The target is the peptidoglycan-binding protein LysM from Methylocystis: MGLLDFITGKSKAPPAATGRVTTVTAEDLKKEIAKLGLDASKIDIKVDGDRVSLSGSALTAADVDKIVLAVDTAKGVAKVENSIVAVNADAESKFYTVQRGDTLWKIAESHYGHGKGSKYKEIFDANKPLLKDPDKISPGQRLRIPKL

The starting design is a nanobody of 125 residues: QVQLVESGGGLVQAGGSLRLACIASGRTFSTYGAAWFRQAPGKEREFVAAINSSGRISYYGESVKGRFTISRDNAKNTVYLQMNRLKPEDTAVYFCAAFNPNIGYYPGEDGVDFWGQGTQVTVSS

Predicted structure:
């Protein structure tokens, strides 16, 4: 009992004037971002209770999305204000809403040109967290169409 | 399917505040993300702010960050833009927009499914 408490250091914490509740901290959020393999060094995080403000830069728009979603899903977060800028602003993507009867092959030919249906893999990879199977898309899904 | 109507525009002195509202009719607005864009005379339409369908995640253009706040009340099918510390540069027609909410990233102008007609905001010096 006492030796384990000594090793953990828990027995010496002074009581706080206001109890420390399970509120989120900027350090906790940076750990969540790091778990994604993303560089949080250029991200500024401000926490006000359950409200989080994000600013700074990330490499791509996809990285911004991942950071924002990781922060939004963290315990203790109710609101996220995102002001992160993607450094690669020239990596312009278009969006397409899947229509009835579409396949990624047909979508690729339509957007990239005749004979380019095999580029459907670029569309799949750009939407991979949303898409799990390149043969399974549904009408109404909004897909990112990357620039080749 | 979704009709968007903006209100709350008008004339205001620099340093003042306005609150825009965007009310949806038809299908439930709460299943869509919402955004505000603006267009000044002779300029391209500019992104102002966006909010996801739940209202938990918001996004701001650099020129309005810290001054404007986007919010929504899904019970009223309404999205708001609170504009504080207004500048003459904020003079524009402001458009409400709705987009598919399945993307955590704001999808850009090309990703907008429905547009409002716009409301004029004029900021005098």
């Amino acid at each position: 009992m006492g030796l384990l408490d000594f090793i953990t250091g828990k027995s010496k914490a002074p009581p706080a004037a206001t109890g420390r509740v399970t509120t989120v901290t900027a350090e906790d959020l940076k750990k969540e971002i790091a778990k994604l393999g993303l560089d949080a060094s250029k991200i500024d995080i401000k926490v006000d209770g359950d409200r989080v403000s994000l600013s700074g830069s990330a490499l791509t728009a996809a990285d911004v999305d991942k950071i924002v979603l990781a922060v939004d899903t963290a315990k203790g977060v109710a609101k996220v204000e995102n002001s992160i800028v993607a450094v690669n602003a020239d990596a312009e993507s278009k969006f397409y809403t899947v229509q009835r009867g579409d396949t990624l092959w047909k979508i690729a030919e339509s957007h990239y040109g005749h004979g380019k249906g095999s580029k459907y893999k670029e569309i799949f990879d750009a939407n991979k967290p949303l898409l799990k199977d390149p043969d399974k898309i549904s009408p109404g899904q909004r897909l990112r169409i990357p620039k080749l | 399917q979704v009709q968007l109507v903006e209100s709350g525009g008008g004339l205001v002195q620099a340093g003042g505040s306005l609150r825009l509202a965007c009310i949806a009719s038809g299908r439930t607005f709460s299943t869509y993300g919402a955004a505000w864009f603006r267009q000044a005379p002779g300029k391209e339409r500019e992104f102002v702010a966006a909010i996801n369908s739940s209202g938990r995640i918001s996004y701001y253009g650099e020129s309005v960050k810290g001054r404007f706040t986007i919010s929504r009340d899904n019970a009223k099918n309404t999205v708001y833009l609170q504009m504080n510390r207004l500048k003459p540069e904020d003079t524009a027609v402001y458009f409400c927009a709705a987009f598919n909410p399945n993307i955590g990233y704001y999808p850009g102008e090309d990703g907008v499914d429905f547009w409002g007609q716009g409301t004029q905001v004029t900021v005098s010096s």

Both chains are numbered sequentially, without an antibody numbering scheme. The structures and binding effects here are a prediction model's educated guesses, not measurements.

The binder's CDR2 lies along the target strand running from K79 to N82, pairing backbone to backbone through R56, S58 and the framework residue Y60. Binder R56 and I57 also meet the helix carrying target V68 and D72. In CDR3, Y105 rests on target A61 and D65, while other residues reach target F95 and R142. Each variant is made from the best design so far, called the parent sequence.

The first variant combines R56S and G111S. Binder R56 forms a salt bridge with target D72 and hydrogen bonds to the backbone of D72, V77 and A78, while G111's backbone bonds to target R142. Computationally, the variant binds less well than the parent sequence. It has no reliable placement on the target. Serine lacks arginine's reach and charge, a plausible cause, though G111S may contribute.

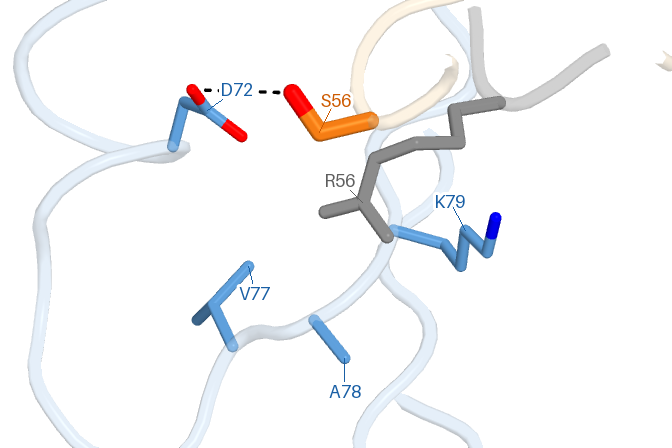
R56S near target D72, V77 and A78, with the old side chain gray, the new one orange and target residues blue. Here and below, any dashes link polar atoms that lie close in one sampled model; the description keeps to bonds found in a majority of the models.

Y59R replaces a CDR2 tyrosine that leans on target N82. The prediction places it far above the parent sequence. The arginine hydrogen bonds to N82 and to the backbone of N82 and I84, suggesting that this stretch suits a long donor better than an aromatic ring. The pose shifts too: binder G55 and K65 gain hydrogen bonds to target K79 and S83, while Y60 and G111 lose their backbone bonds. Y59R is carried forward.

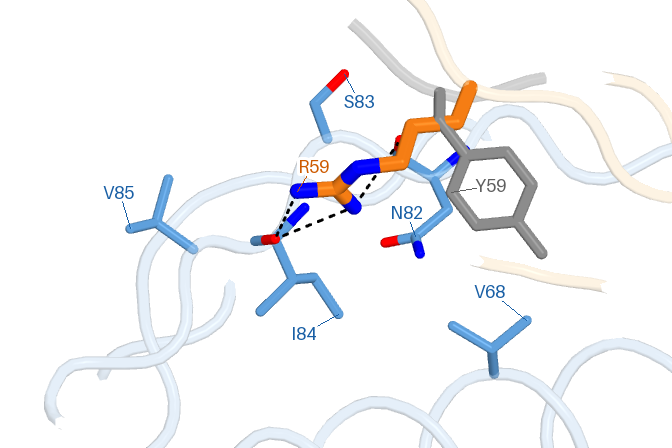
Y59R beside target N82, S83 and I84.

G55E adds an acidic side chain to a CDR2 glycine whose backbone bonds to target K79. Were the binder to take it on, the expected result would be essentially unchanged binding. The backbone bond survives, but the glutamate forms no salt bridge with the lysine. The parent sequence stays.

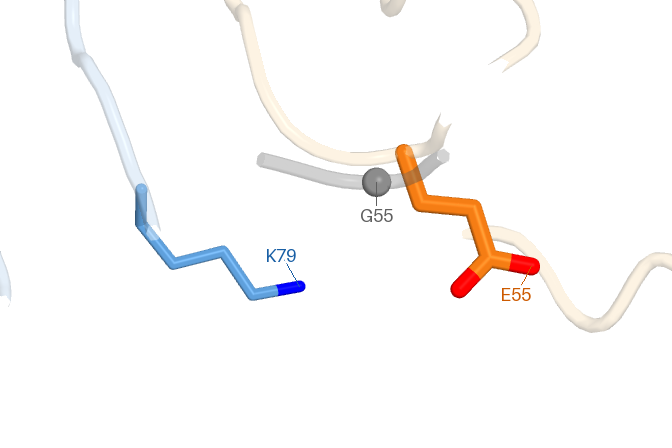
G55E beside target K79.

The next variant pairs G55D, at that same glycine, with E109I, at a CDR3 position without lasting target contact. Its predicted effect is to improve binding. D55 keeps the backbone bond and adds a salt bridge to target K79, I109 makes no steady contact, and binder Y105 gains packing against target A86. Aspartate may position its charge better than the longer glutamate, but neither substitution is tested alone, so the credit cannot be divided. Both join the parent sequence.

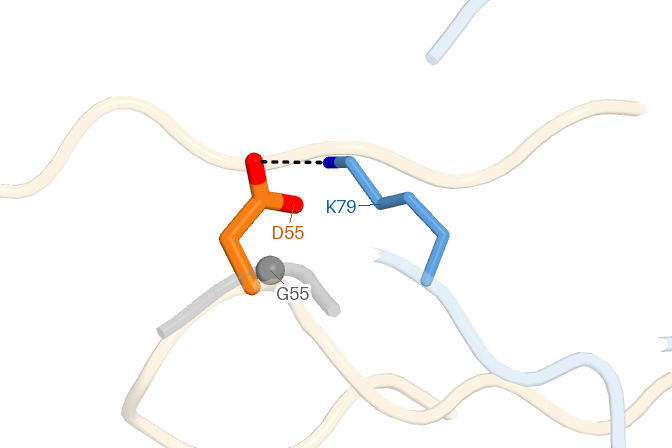
G55D beside target K79.

R59I and I103R change the arginine that bonds to the backbone of target N82 and I84, and an isoleucine that now only grazes target D65. In the model, this binder fares far worse than the parent sequence. No dependable pose emerges. Isoleucine cannot supply R59's side-chain hydrogen bonds, and R103 might be repelled by target R142 and R144; either could be responsible.

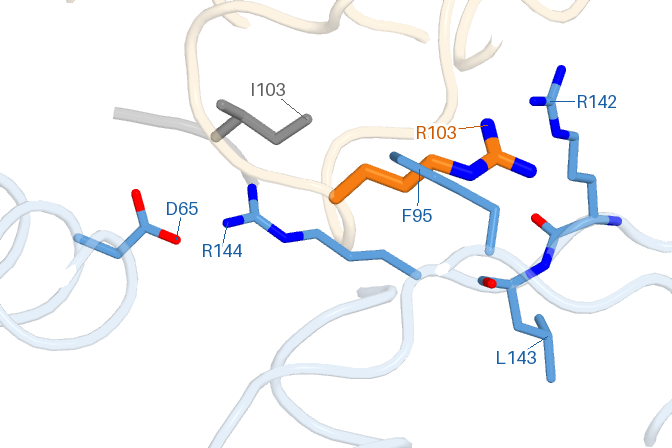
I103R laid onto the parent's pose, with target D65, F95, R142 and R144.

R56K comes together with G104H. Binder R56 still engages target D72, V77 and A78, and G104's backbone bonds to target D65 and N82. The pair's computed binding falls far below that of the parent sequence. The model cannot settle on a complex. Lysine offers fewer hydrogen bond donors than arginine, and histidine may crowd the glycine's space, but this variant cannot separate the two.

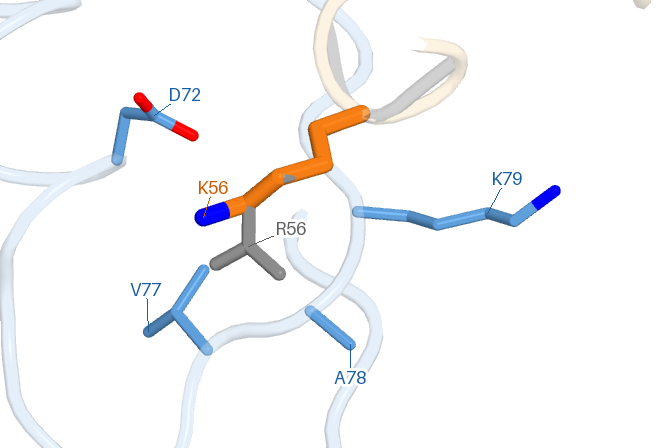
R56K near target D72, V77 and A78.

R56L puts a hydrophobic side chain at the same site by target D72. Were the binder to adopt it, the predicted result would be a large loss of binding. Its placement becomes uncertain. Leucine can neither pair with the aspartate nor donate side-chain bonds to the backbone, so packing alone seems insufficient here.

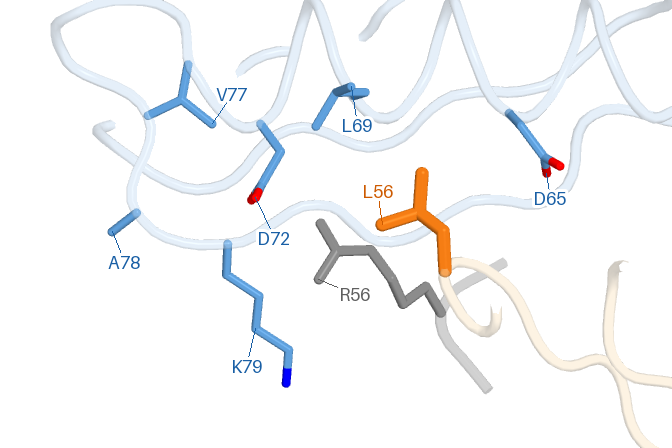
R56L near target L69, D72, V77 and A78.

T31M lengthens a CDR1 residue that brushes target P129 and L130. What it does to modelled binding is reduce it. The methionine packs against target K132, and binder N102 and I103 gain contacts, but R56 loses its bond to target A78 and Y105 its packing on A61 and A86. The new contacts may be worth less than those given up.

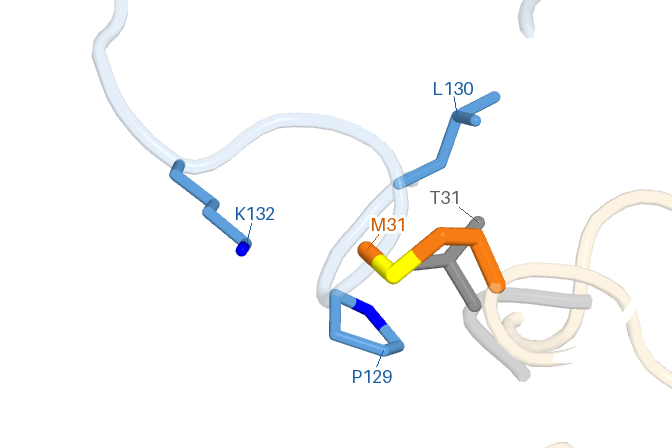
T31M with target P129, L130 and K132.

S58H and R59V alter neighbors in CDR2: S58 pairs with the backbone of target V80 and N82, and R59 bonds to that of N82 and I84. Computationally, this binder compares very unfavorably with the parent sequence. H58 preserves the pairing, but V59 hardly reaches N82. The pose shifts, and binder K65 and N100 lose hydrogen bonds. Losing the arginine is a likely cause, though the histidine may share the blame.

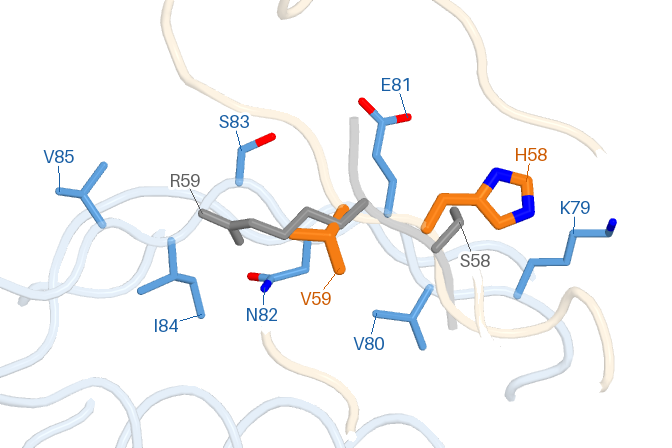
S58H and R59V along the target stretch from K79 to V85.

R56E and I57P replace the arginine paired with target D72 and the isoleucine packed against target V68 and D72. The prediction ranks this variant far below the parent sequence. It yields no trustworthy pose. Glutamate would set like charges together, and proline could distort the paired strand, so either might be enough.

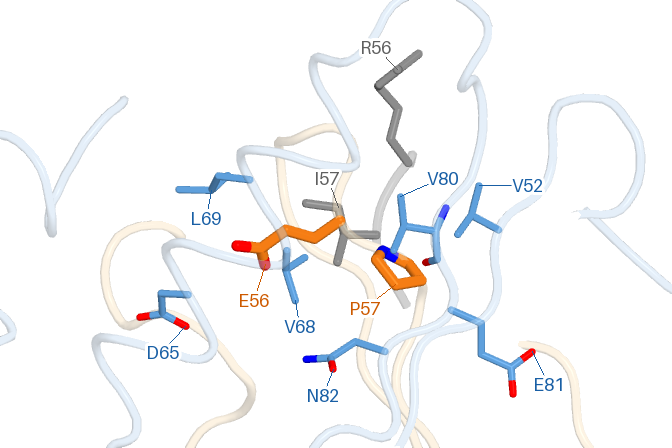
R56E and I57P laid onto the parent's pose, with target V68, L69, V80 and N82.

N102R and G104T both fall in CDR3, where N102 lightly touches target D65 and A126, and G104's backbone bonds to D65 and N82. Taking on both would be expected to weaken binding. R102 finds no stable partner, while T104 bonds to D65 and packs on target V68. The pose shifts, costing binder N100 its bond to target R142 and Y105 its contact with A86. A side chain at 104 may displace the loop, though its effect is not isolated.

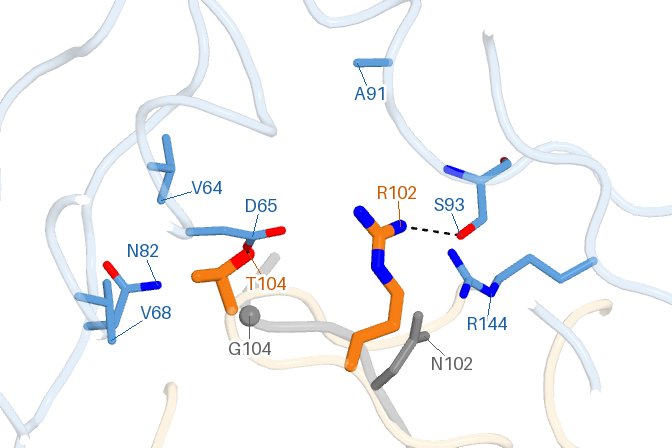
N102R and G104T with target D65, V68, N82 and R144.

Y105D replaces a tyrosine that packs on target A61, V64 and A86 and bonds through its backbone to D65. Its predicted effect is a sharp reduction in binding. The binder no longer docks convincingly. Aspartate probably cannot cover this small hydrophobic patch, and it brings negative charge near D65.

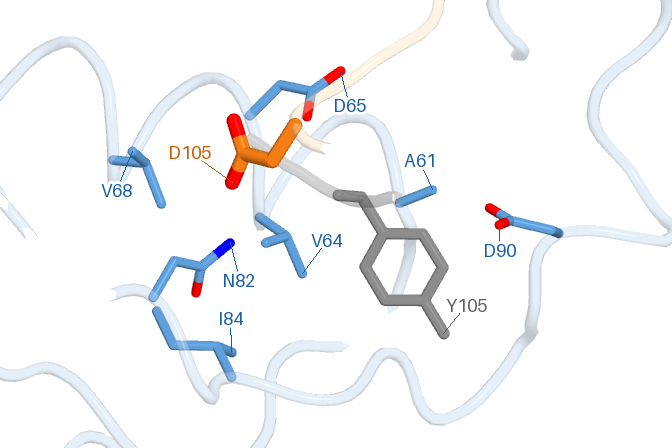
Y105D laid onto the parent's pose, with target A61, V64 and D65.

Y32S and I57L change a CDR1 tyrosine with no persistent target contact and the isoleucine resting on target V68 and D72. By computation, the variant binds far less well than the parent sequence. Its pose is unresolved, and the contacts do not explain why. Isoleucine's branching may suit the strand, or Y32 may support the binder's own loops.

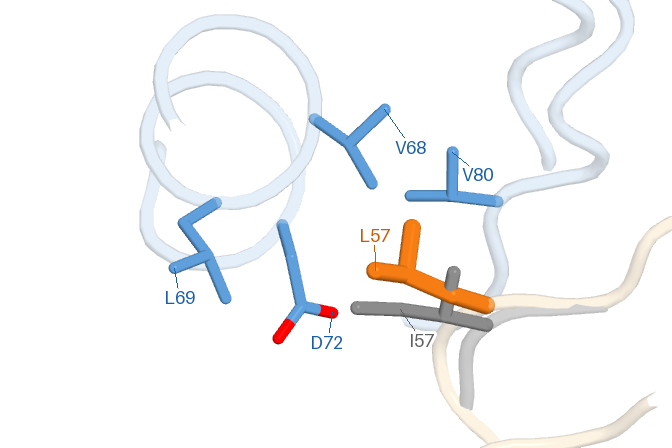
I57L laid onto the parent's pose, with target V68, L69, D72 and V80.

Y105K puts a positive charge where the tyrosine covers target A61, V64 and A86. The model places it far below the parent sequence. No reliable binding geometry appears. Since both charges fare badly, the missing ring is a likelier explanation than the sign of the charge.

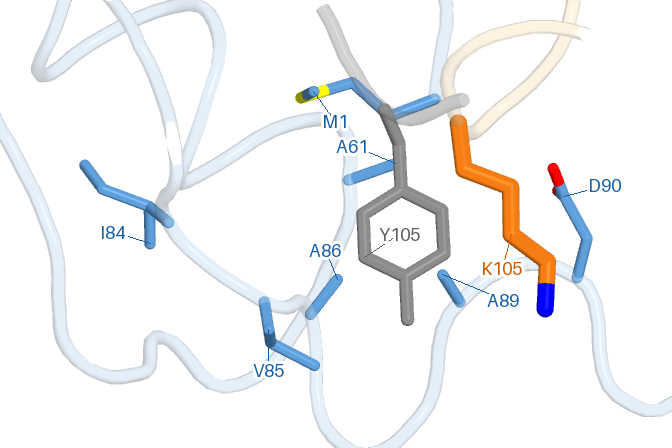
Y105K with target A61, I84, A86 and D90.

R56K, now on its own, keeps the positive charge at the position engaging target D72, V77 and A78. Were the binder to make this swap, a large loss of binding would be expected. The model again finds no convincing complex. Charge alone is apparently not enough: arginine's flat guanidinium group can probably serve the aspartate and the surrounding backbone at once, as lysine cannot.

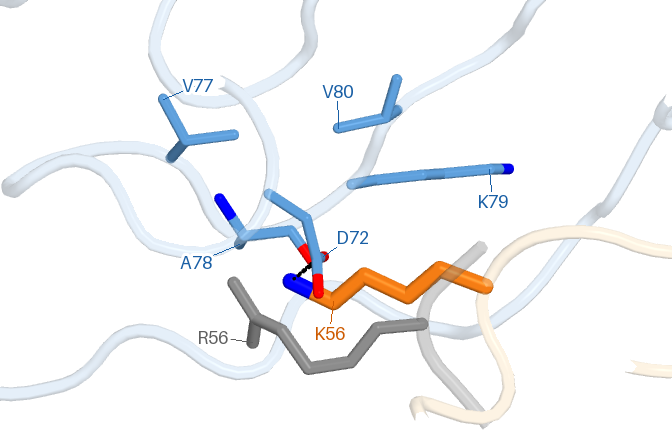
R56K with target D72, V77, A78 and V80.

R59K makes the same swap at the arginine bonded to the backbone of target N82 and I84. The predicted effect is weaker binding than the parent sequence. The lysine only skims N82, S83 and I84. Binder Y32 gains packing on target L130, but G104 loses its bond to D65 and Y105 its contact with A86. Here too, arginine's hydrogen bonding seems to matter beyond its charge.

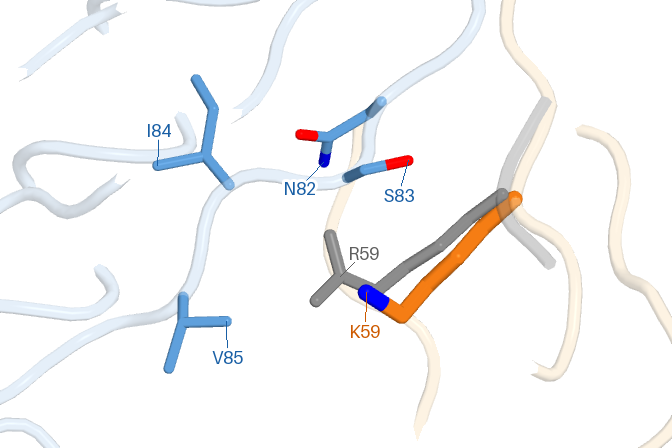
R59K beside target N82, S83 and I84.

The best design overall carries Y59R, G55D and E109I. It is predicted to bind far better than the start, with moderate confidence in the modelled interface: QVQLVESGGGLVQAGGSLRLACIASGRTFSTYGAAWFRQAPGKEREFVAAINSSDRISRYGESVKGRFTISRDNAKNTVYLQMNRLKPEDTAVYFCAAFNPNIGYYPGIDGVDFWGQGTQVTVSS

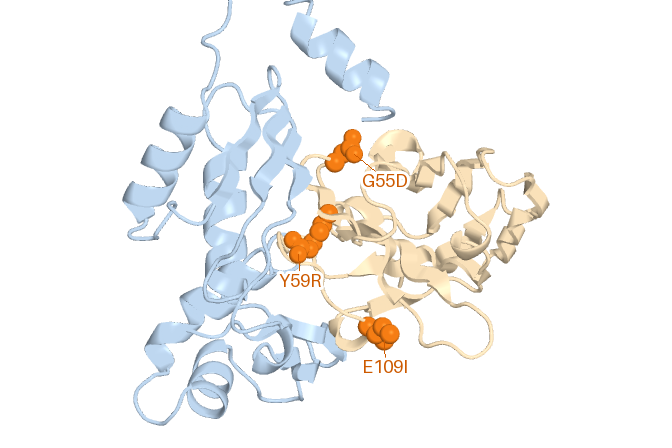
The whole final complex, with the target pale blue, the binder pale orange and side chains that differ from the start as orange spheres.

For this target, the predictions favor a CDR2 that pairs with the backbone of target V80 and N82, flanked by arginines. Binder R56 holds target D72 and the backbone at V77 and A78, while R59 reaches the backbone of N82 and I84. They also favor keeping Y105's ring on target A61, V64 and A86. Less firmly, because the evidence comes from paired substitutions, they favor aspartate at binder 55 facing target K79, isoleucine at 57 against target V68, isoleucine at 109, and glycine at 104. They argue against replacing either arginine, even with lysine, against a charged residue at 105, and against methionine at 31, whose added contact comes at the expense of established ones.